# Varying a minibinder against a stable fly MD-2-related protein

The target is an MD-2-related lipid-recognition domain-containing protein from the stable fly, Stomoxys calcitrans.

Target sequence: MQQLTIFKTLLIFLFVIQENSCRQLKMKQLECLTYDPEYAKFDLCELDTSLRNNPTLSIAIRLLTIPVTNINLRVEFGLLGSSPPIIVLNNSWDGCAFLKSRKSNKVFGRLYRYIAPYTNLNHSCPINHDVIIKNLTVAEGGSALAMLGGEFVAKVYAASDGKTRISIKVTSSY

Starting binder, 68 residues: MSEEERREYLKERVEKALETLMELSKGDPEFRRILERIAQEIKERDLSAEELERILRVLFAFAVFLFQ

In silico complex, binder last:
């Protein structure tokens, strides 16, 4: 009884927030860094804001050491506007294991679904090709993030063979 | 309501939301570690009412993902 009512109440709340906000995720800044240029380079790191309501993100990572057989991902997620920022997430994962079983992961697998249509990284390791994200936009997929409000920052560090190779940082707001 | 009363109210709401999400996330140790980190931040920082409200919105977004 209470579980069904809670579930329906949460669904109604979600739909009302989405309709009332009418907001899109606005990616504002993109930073791509390599810490090992002999391992990986960025051929592309662009945030296209020419369409005011639909920023798009494109990244091309040239992998100079292949196959990539192990990946440690560290993700930081922070709410900006506070001093210091409120860090809500600062956790590491086995990237290869995540890519292998992403559909069974309740939270981060669902978040990756917003990225998956725009990238050729839709399979697990080994990775034998450059990694591409092309024209990523979060217009439809950002509904849960619209509840956050304000500015926030996400930074991903990717390590392989025990060394951090690259990082990608995106600053966004609703 | 005074700002301090509002802050205390929101802190209680955040703590209850964390408790609920911990119960709903049995069997997902990665997600539970994230919730534990947030719980520790709230205990260690003197957060304003506004900051607590933003955290509550994050926790609600997590709840939405659990039920999709």
């Amino acid at each position: 009884m209470q579980q069904l009512t809670i579930f329906k109440t949460l669904l109604i709340f979600l739909f009302v927030i989405q309709e009332n906000s009418c907001r899109q995720l606005k990616m504002k800044q993109l930073e791509c860094l390599t810490y090992d240029p002999e391992y990986a380079k960025f051929d592309l790191c662009e945030l296209d804001t020419s369409l005011r309501n639909n920023p798009t993100l494109s990244i091309a990572i040239r992998l100079l050491t292949i196959p990539v057989t192990n990946i440690n991902l560290r993700v930081e997620f922070g709410l900006l506007g506070s001093s210091p920022p409120i860090i809500v997430l600062n956790n590491s994962w086995d990237g290869c294991a995540f890519l292998k079983s992403r559909k069974s992961n309740k939270v981060f697998g669902r978040l990756y679904r917003y990225i998956a249509p725009y990238t050729n990284l839709n399979h697990s390791c080994p990775i034998n090709h450059d990694v591409i994200i092309k024209n990523l936009t979060v217009a439809e997929g950002g509904s849960a993030l619209a509840m956050l409000g304000g500015e926030f920052v996400a930074k991903v560090y990717a390590a392989s063979d025990g060394k951090t190779r690259i990082s990608i940082k995106v600053t966004s707001s609703y | 309501m005074s700002e301090e009363e509002r802050r205390e109210y929101l802190k209680e709401r955040v703590e209850k939301a964390l408790e609920t999400l911990m119960e709903l996330s049995k069997g997902d140790p990665e997600f539970r570690r994230i919730l534990e980190r947030i719980a520790q931040e709230i205990k260690e920082r003197d957060l304003s009412a506004e900051e607590l409200e933003r955290i509550l919105r994050v926790l609600f977004a997590f709840a939405v993902f659990l039920f999709q």

The site combines strands and loops around target L79 to N91 with helical patches around target V107 to Y114 and A144 to L148. The binder faced it mainly with helices 2 and 3. All structures and binding verdicts here came from computation rather than experiment.

Each variant was compared with the template, the best design so far. Substituted positions always belong to the binder.

## F to Y at position 31, I to Q at 34, E to D at 51, Q to D at 68

F31 touched target V107, and I34 target L89 and F108. E51 hydrogen-bonded to target S82, and Q68 lay against target R110. The variant ranked worse.

Y31 and D51 kept their predecessors' contacts, and D68 traded a backbone hydrogen bond for a salt bridge with target R110. Polar Q34 exchanged target F108 for N91, possibly weakening hydrophobic packing.

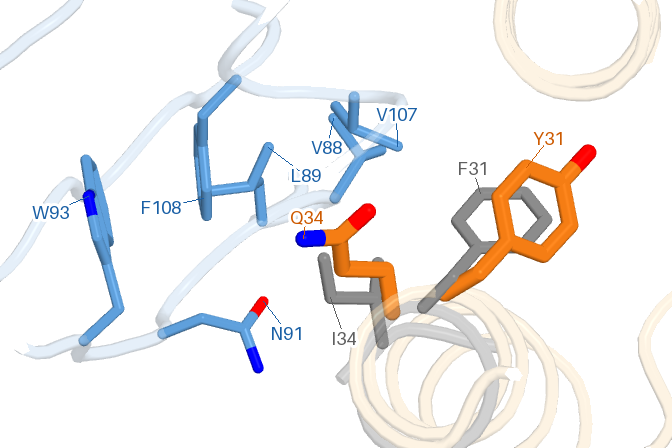
I to Q at position 34 and F to Y at 31 near target L89, V107 and F108, with old side chains gray, new ones orange and target residues blue. The close-ups each come from a single predicted structure, whose polar contacts are dashed; the discussion ignores those that don't recur across predictions.

## I to S at position 34, R to Y at 54, F to V at 65

Alongside I34's packing, R54 hydrogen-bonded to the backbone of target L80, G149 and E151, while F65 rested among target V107, R110, L111, Y114 and A144. The modelled interface deteriorated sharply.

No reliable pose emerged. Tyrosine cannot reproduce arginine's spread of hydrogen-bond donors, though either smaller side chain could also have contributed.

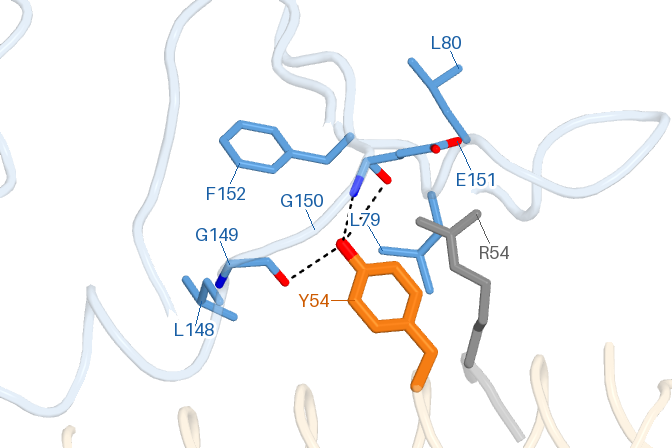
R to Y at position 54, with target L80, G149 and E151.

## R to A at position 37, E to D at 41, F to R at 60, F to Y at 65

R37 packed against target I87, which E41 only grazed. F60 touched target L10, F13 and M147, and F65 occupied the helical patch. This variant was far inferior by the score.

Its placement was uncertain. Adding a charge and a hydroxyl to largely hydrophobic contacts may have been costly.

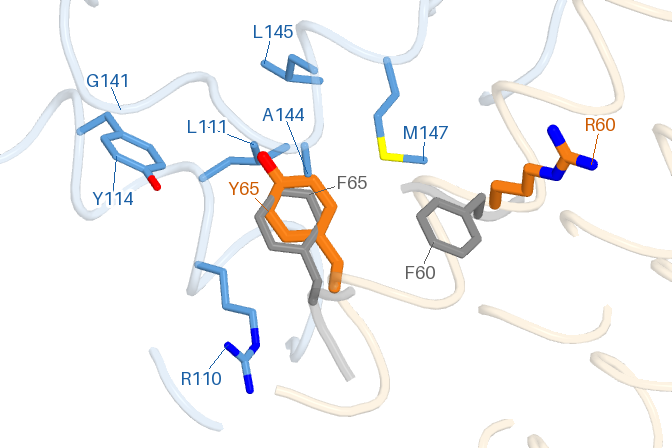
F to Y at position 65 and F to R at 60, with target L111, Y114 and M147.

## E to D at position 30, R to K at 37, R to Q at 45, R to F at 57

E30 hydrogen-bonded to target W93, and R45 to the backbone of target P84 and P85. R37 met target I87, while R57 brushed target M147 and L148. The result ranked much worse.

The model could not dock it confidently. Shorter side chains at 30 and 45 perhaps fell short of their partners.

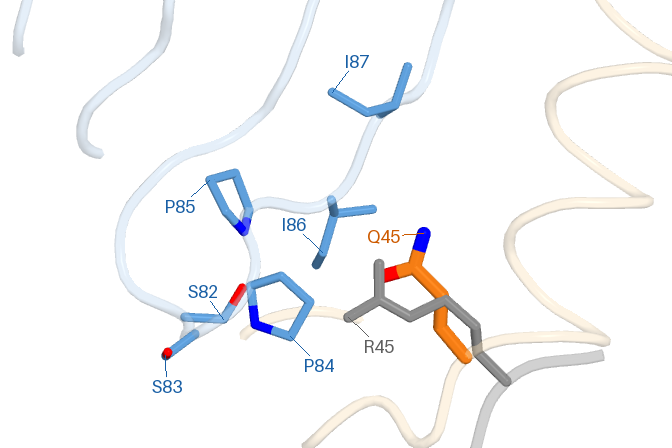
R to Q at position 45, with target P84 and P85.

## I to Y at position 34, E to Y at 41, R to Q at 54

I34 sat on target L89 and F108, E41 skimmed target I87, and R54 bridged stretches of target backbone. The modelled interface deteriorated greatly.

No dependable pose remained. Glutamine lacks arginine's reach and charge, and the tyrosines may have crowded the strand.

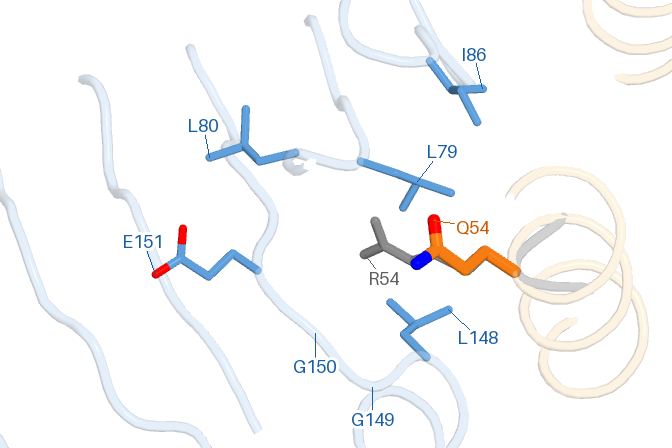
R to Q at position 54, overlaid on the template's pose, with target L80, G149 and E151.

## F to M at position 31, E to R at 51, L to M at 66

F31 leaned on target V107, E51 contacted target S82 and I86, and L66 grazed target K106 and V107. By the score, the variant was markedly inferior.

Its pose was unresolved. Reversing the charge at 51, a helical turn from binder R54, was a plausible cause.

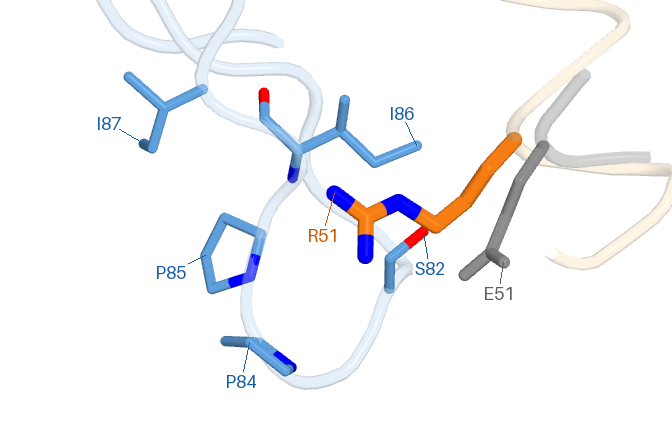
E to R at position 51, overlaid on the template's pose, with target S82 and I86.

## R to A at position 37, A to I at 61, V to A at 64

R37 touched target I87, while A61 and V64 both met target M147. The ranking was essentially unchanged, so the template stayed.

I61 reached target A144, L145, M147 and L148, whereas both new alanines largely lost contact. Gains and losses may have cancelled. R37 was evidently dispensable here.

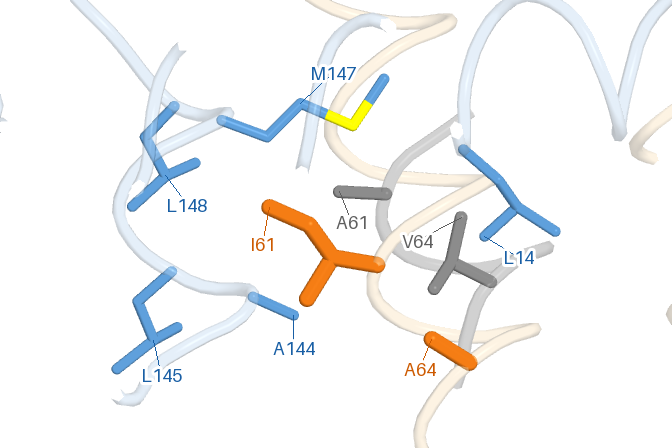
A to I at position 61 and V to A at 64, with target A144, M147 and L148.

## E to D at position 51, R to L at 54, A to K at 61

E51 and R54 held the target loop containing L80 and S82, and A61 faced target M147. This combination ranked far worse.

It had no trustworthy pose. Leucine's side chain cannot hydrogen-bond, and lysine probably suited the hydrophobic patch poorly.

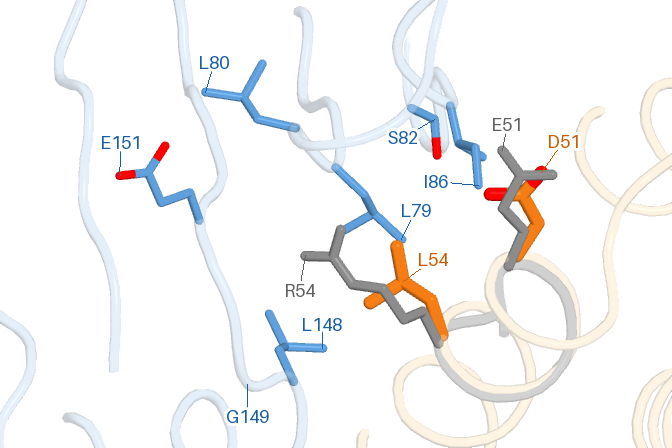
R to L at position 54 and E to D at 51, overlaid on the template's pose, with target L80, S82 and G149.

## R to K at position 45, E to V at 51, R to K at 54, F to V at 67

R45, E51 and R54 all hydrogen-bonded to the target loop from L80 to P85, while F67 had no lasting partner. The modelled interface deteriorated severely.

Docking was again uncertain. Lysine preserves charge but not arginine's flat, branched donor group, so geometry may matter, although E51's bond was removed too.

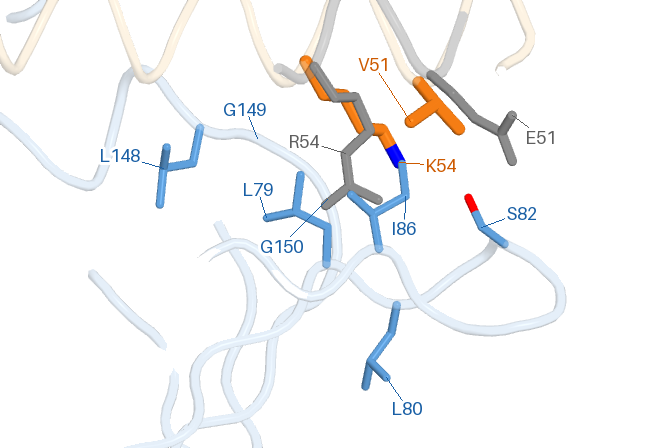
R to K at position 54 and E to V at 51, overlaid on the template's pose, with target L80, S82 and G149.

## D to E at position 28, R to F at 57, F to Y at 65

D28 brushed target K106, R57 grazed target M147 and L148, and F65 lay against the helical patch. The variant was inferior by the score.

E28 formed a salt bridge with target K106, and F57 packed on target M147. Y65 hydrogen-bonded to target S143 but left V107 and Y114, suggesting that its hydroxyl drew the ring away from useful packing.

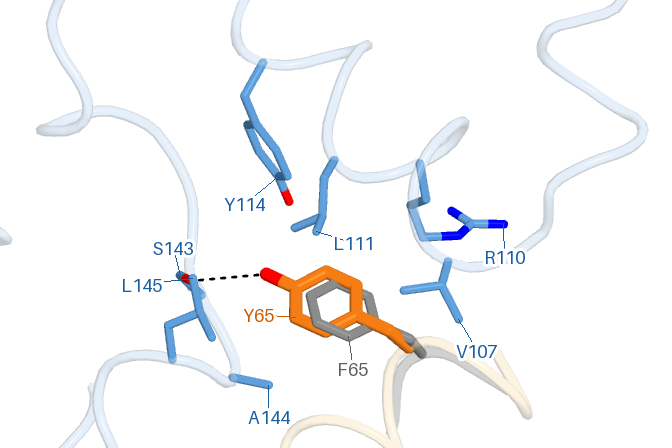
F to Y at position 65, with target V107, Y114 and S143.

## E to Q at position 41, L to Y at 56, Q to N at 68

E41 scarcely reached target I87, L56 had no persistent contact, and Q68 met target R110. The modelled interface improved, and this became the template.

Q41 packed on target I87 and hydrogen-bonded to its backbone, plausibly because an amide can donate a bond where a carboxylate cannot. Y56 reached target F13 and I17, and N68 kept the backbone bond to target R110. Their separate contributions were unknown.

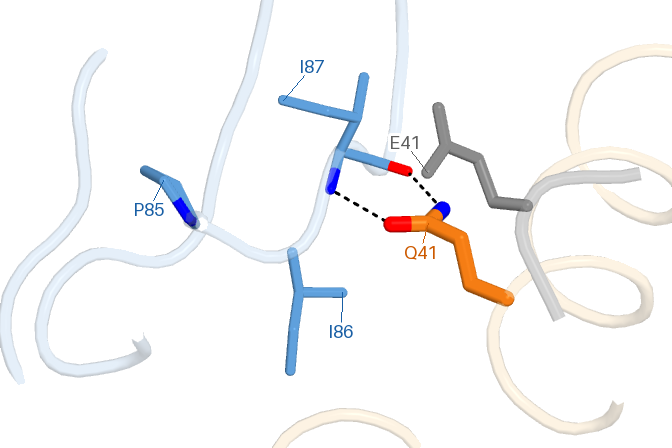
E to Q at position 41, with target I86 and I87.

## L to R at position 24, D to N at 28, E to R at 36, F to L at 67

None of these residues steadily contacted the target in the new template. The variant ranked better and was carried forward.

N28 settled against target K106, and L67 grazed target R110. Neither arginine found a partner, while contacts shifted along helix 2. These changes did not clearly explain the gain.

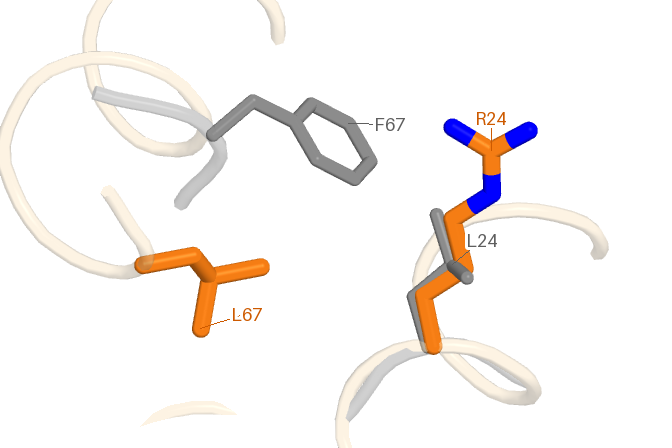
F to L at position 67 and L to R at 24, with the old binder overlaid on the new pose and no target residue near enough to draw.

## Y to W at position 9, L to A at 47, L to I at 67

Y9 had no regular target partner, L47 skimmed target I86, and L67 skimmed target R110. The result ranked worse.

None of the replacements held a target contact. The cause was unclear, though altered packing within the binder was possible.

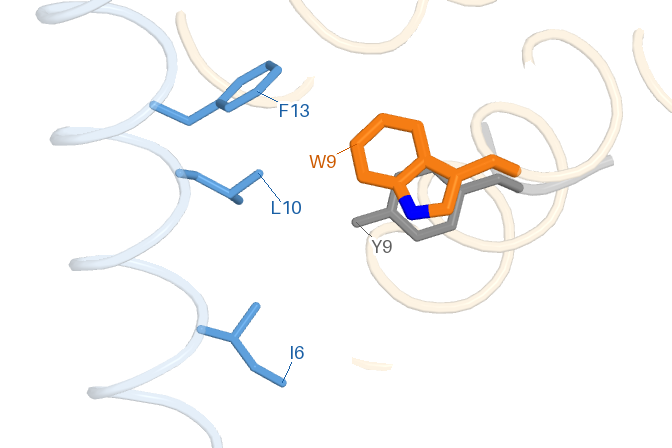
Y to W at position 9, with target I6, L10 and F13.

## E to W at position 51, I to F at 55, Y to F at 56

E51 bonded to target S82 and, like I55, packed on target I86. Y56 now only brushed target L10 and L14. The score judged this variant far inferior.

The binder shifted. W51 bonded to target L80's backbone instead of S82, F55 moved to target L79, and F56 lost contact. The larger rings probably fitted poorly beside the loop.

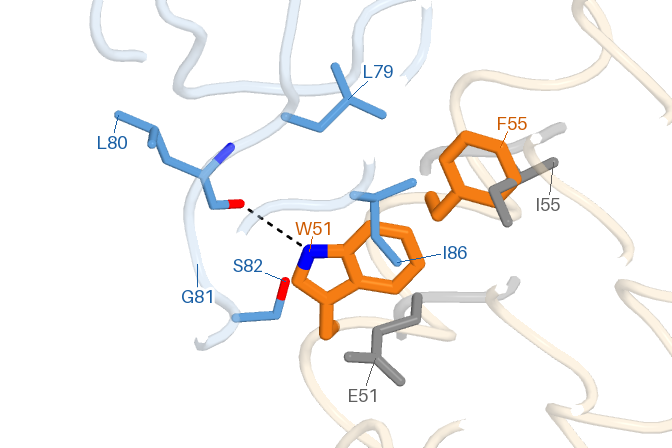
E to W at position 51 and I to F at 55, with target L79, S82 and I86.

## R to E at position 37, E to A at 53, R to S at 54, L to Y at 67

R37 now lay along target I87 to N90, and R54 bonded to the backbone of target L80 and E151. E53 and L67 grazed target I17 and R110, respectively. The modelled interface deteriorated badly.

E37 lost the strand, S54 lost the hydrogen bonds, and A53 and Y67 made only glancing contacts. Serine's short reach was a likely contributor.

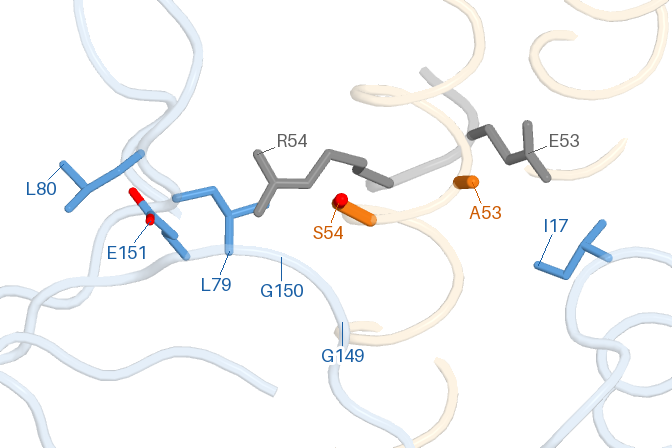
R to S at position 54 and E to A at 53, with target I17, L80 and E151.

## V to A at position 58, F to I at 65, L to I at 66

V58 packed against target L79, V88 and L148. F65 now touched target L111 and L145, and L66 target V107 and L111. The variant was superior by the score and became the template.

A58 nearly withdrew from contact, and I66 kept target V107. I65 packed on target Y114, A144 and L145, with a backbone bond to target R110. Trimming bulk while staying hydrophobic may have seated helix 3 better, though no substitution was tested alone.

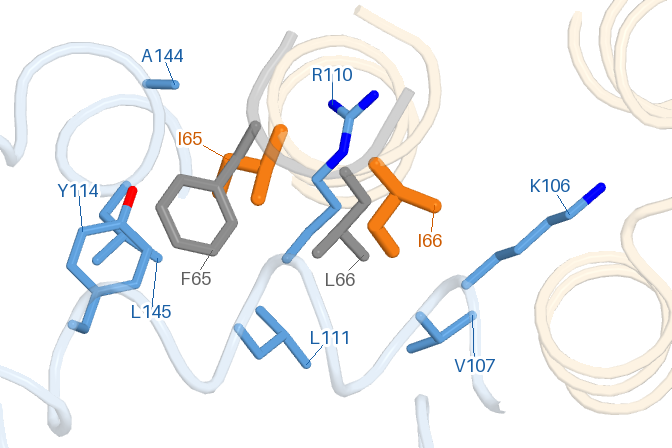
F to I at position 65 and L to I at 66, with target V107, Y114 and L145.

## The best design

That last variant was the best overall, ranking far better than the start with a confidently predicted interface. It carried R24, N28, R36, Q41, Y56, A58, I65, I66, L67 and N68.

Final sequence: MSEEERREYLKERVEKALETLMERSKGNPEFRRILRRIAQQIKERDLSAEELERIYRALFAFAVIILN

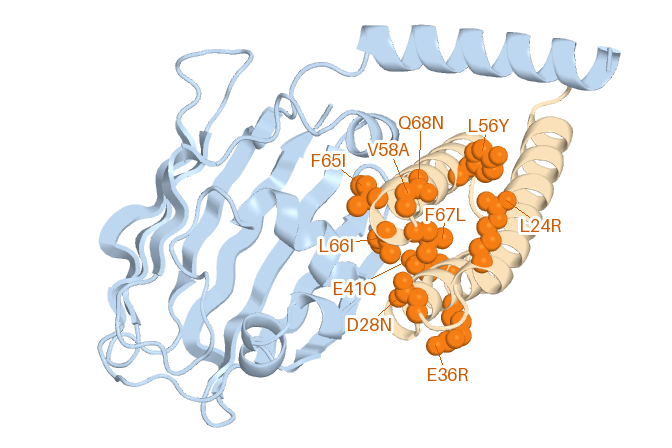
The final complex, with the target pale blue, the binder pale orange and side chains differing from the start as orange spheres.

## What the predictions favor

At the target's loops, the predictions favor long polar side chains: binder R54 and R45 bonding to backbone, and E51 bonding to target S82. Every variant replacing R54 ranked far worse, even with lysine, although each also changed other positions.

Along the target strand, they favor isoleucine at binder positions 34, 38 and 55, with an amide at 41 to engage target I87's backbone. Binder R37 added hydrogen bonds but appeared less essential.

Against the target's helices, they favor hydrophobic packing from binder F60, F62, V64, I65 and I66. At 65, isoleucine and phenylalanine appeared in the leading designs, while tyrosine and valine appeared only in poorer variants.

The predictions argue against charges at 60 or 61, polar replacements at 34, and large rings at 51 and 55. These inferences all came from combined substitutions, where even a new salt bridge did not guarantee a better rank.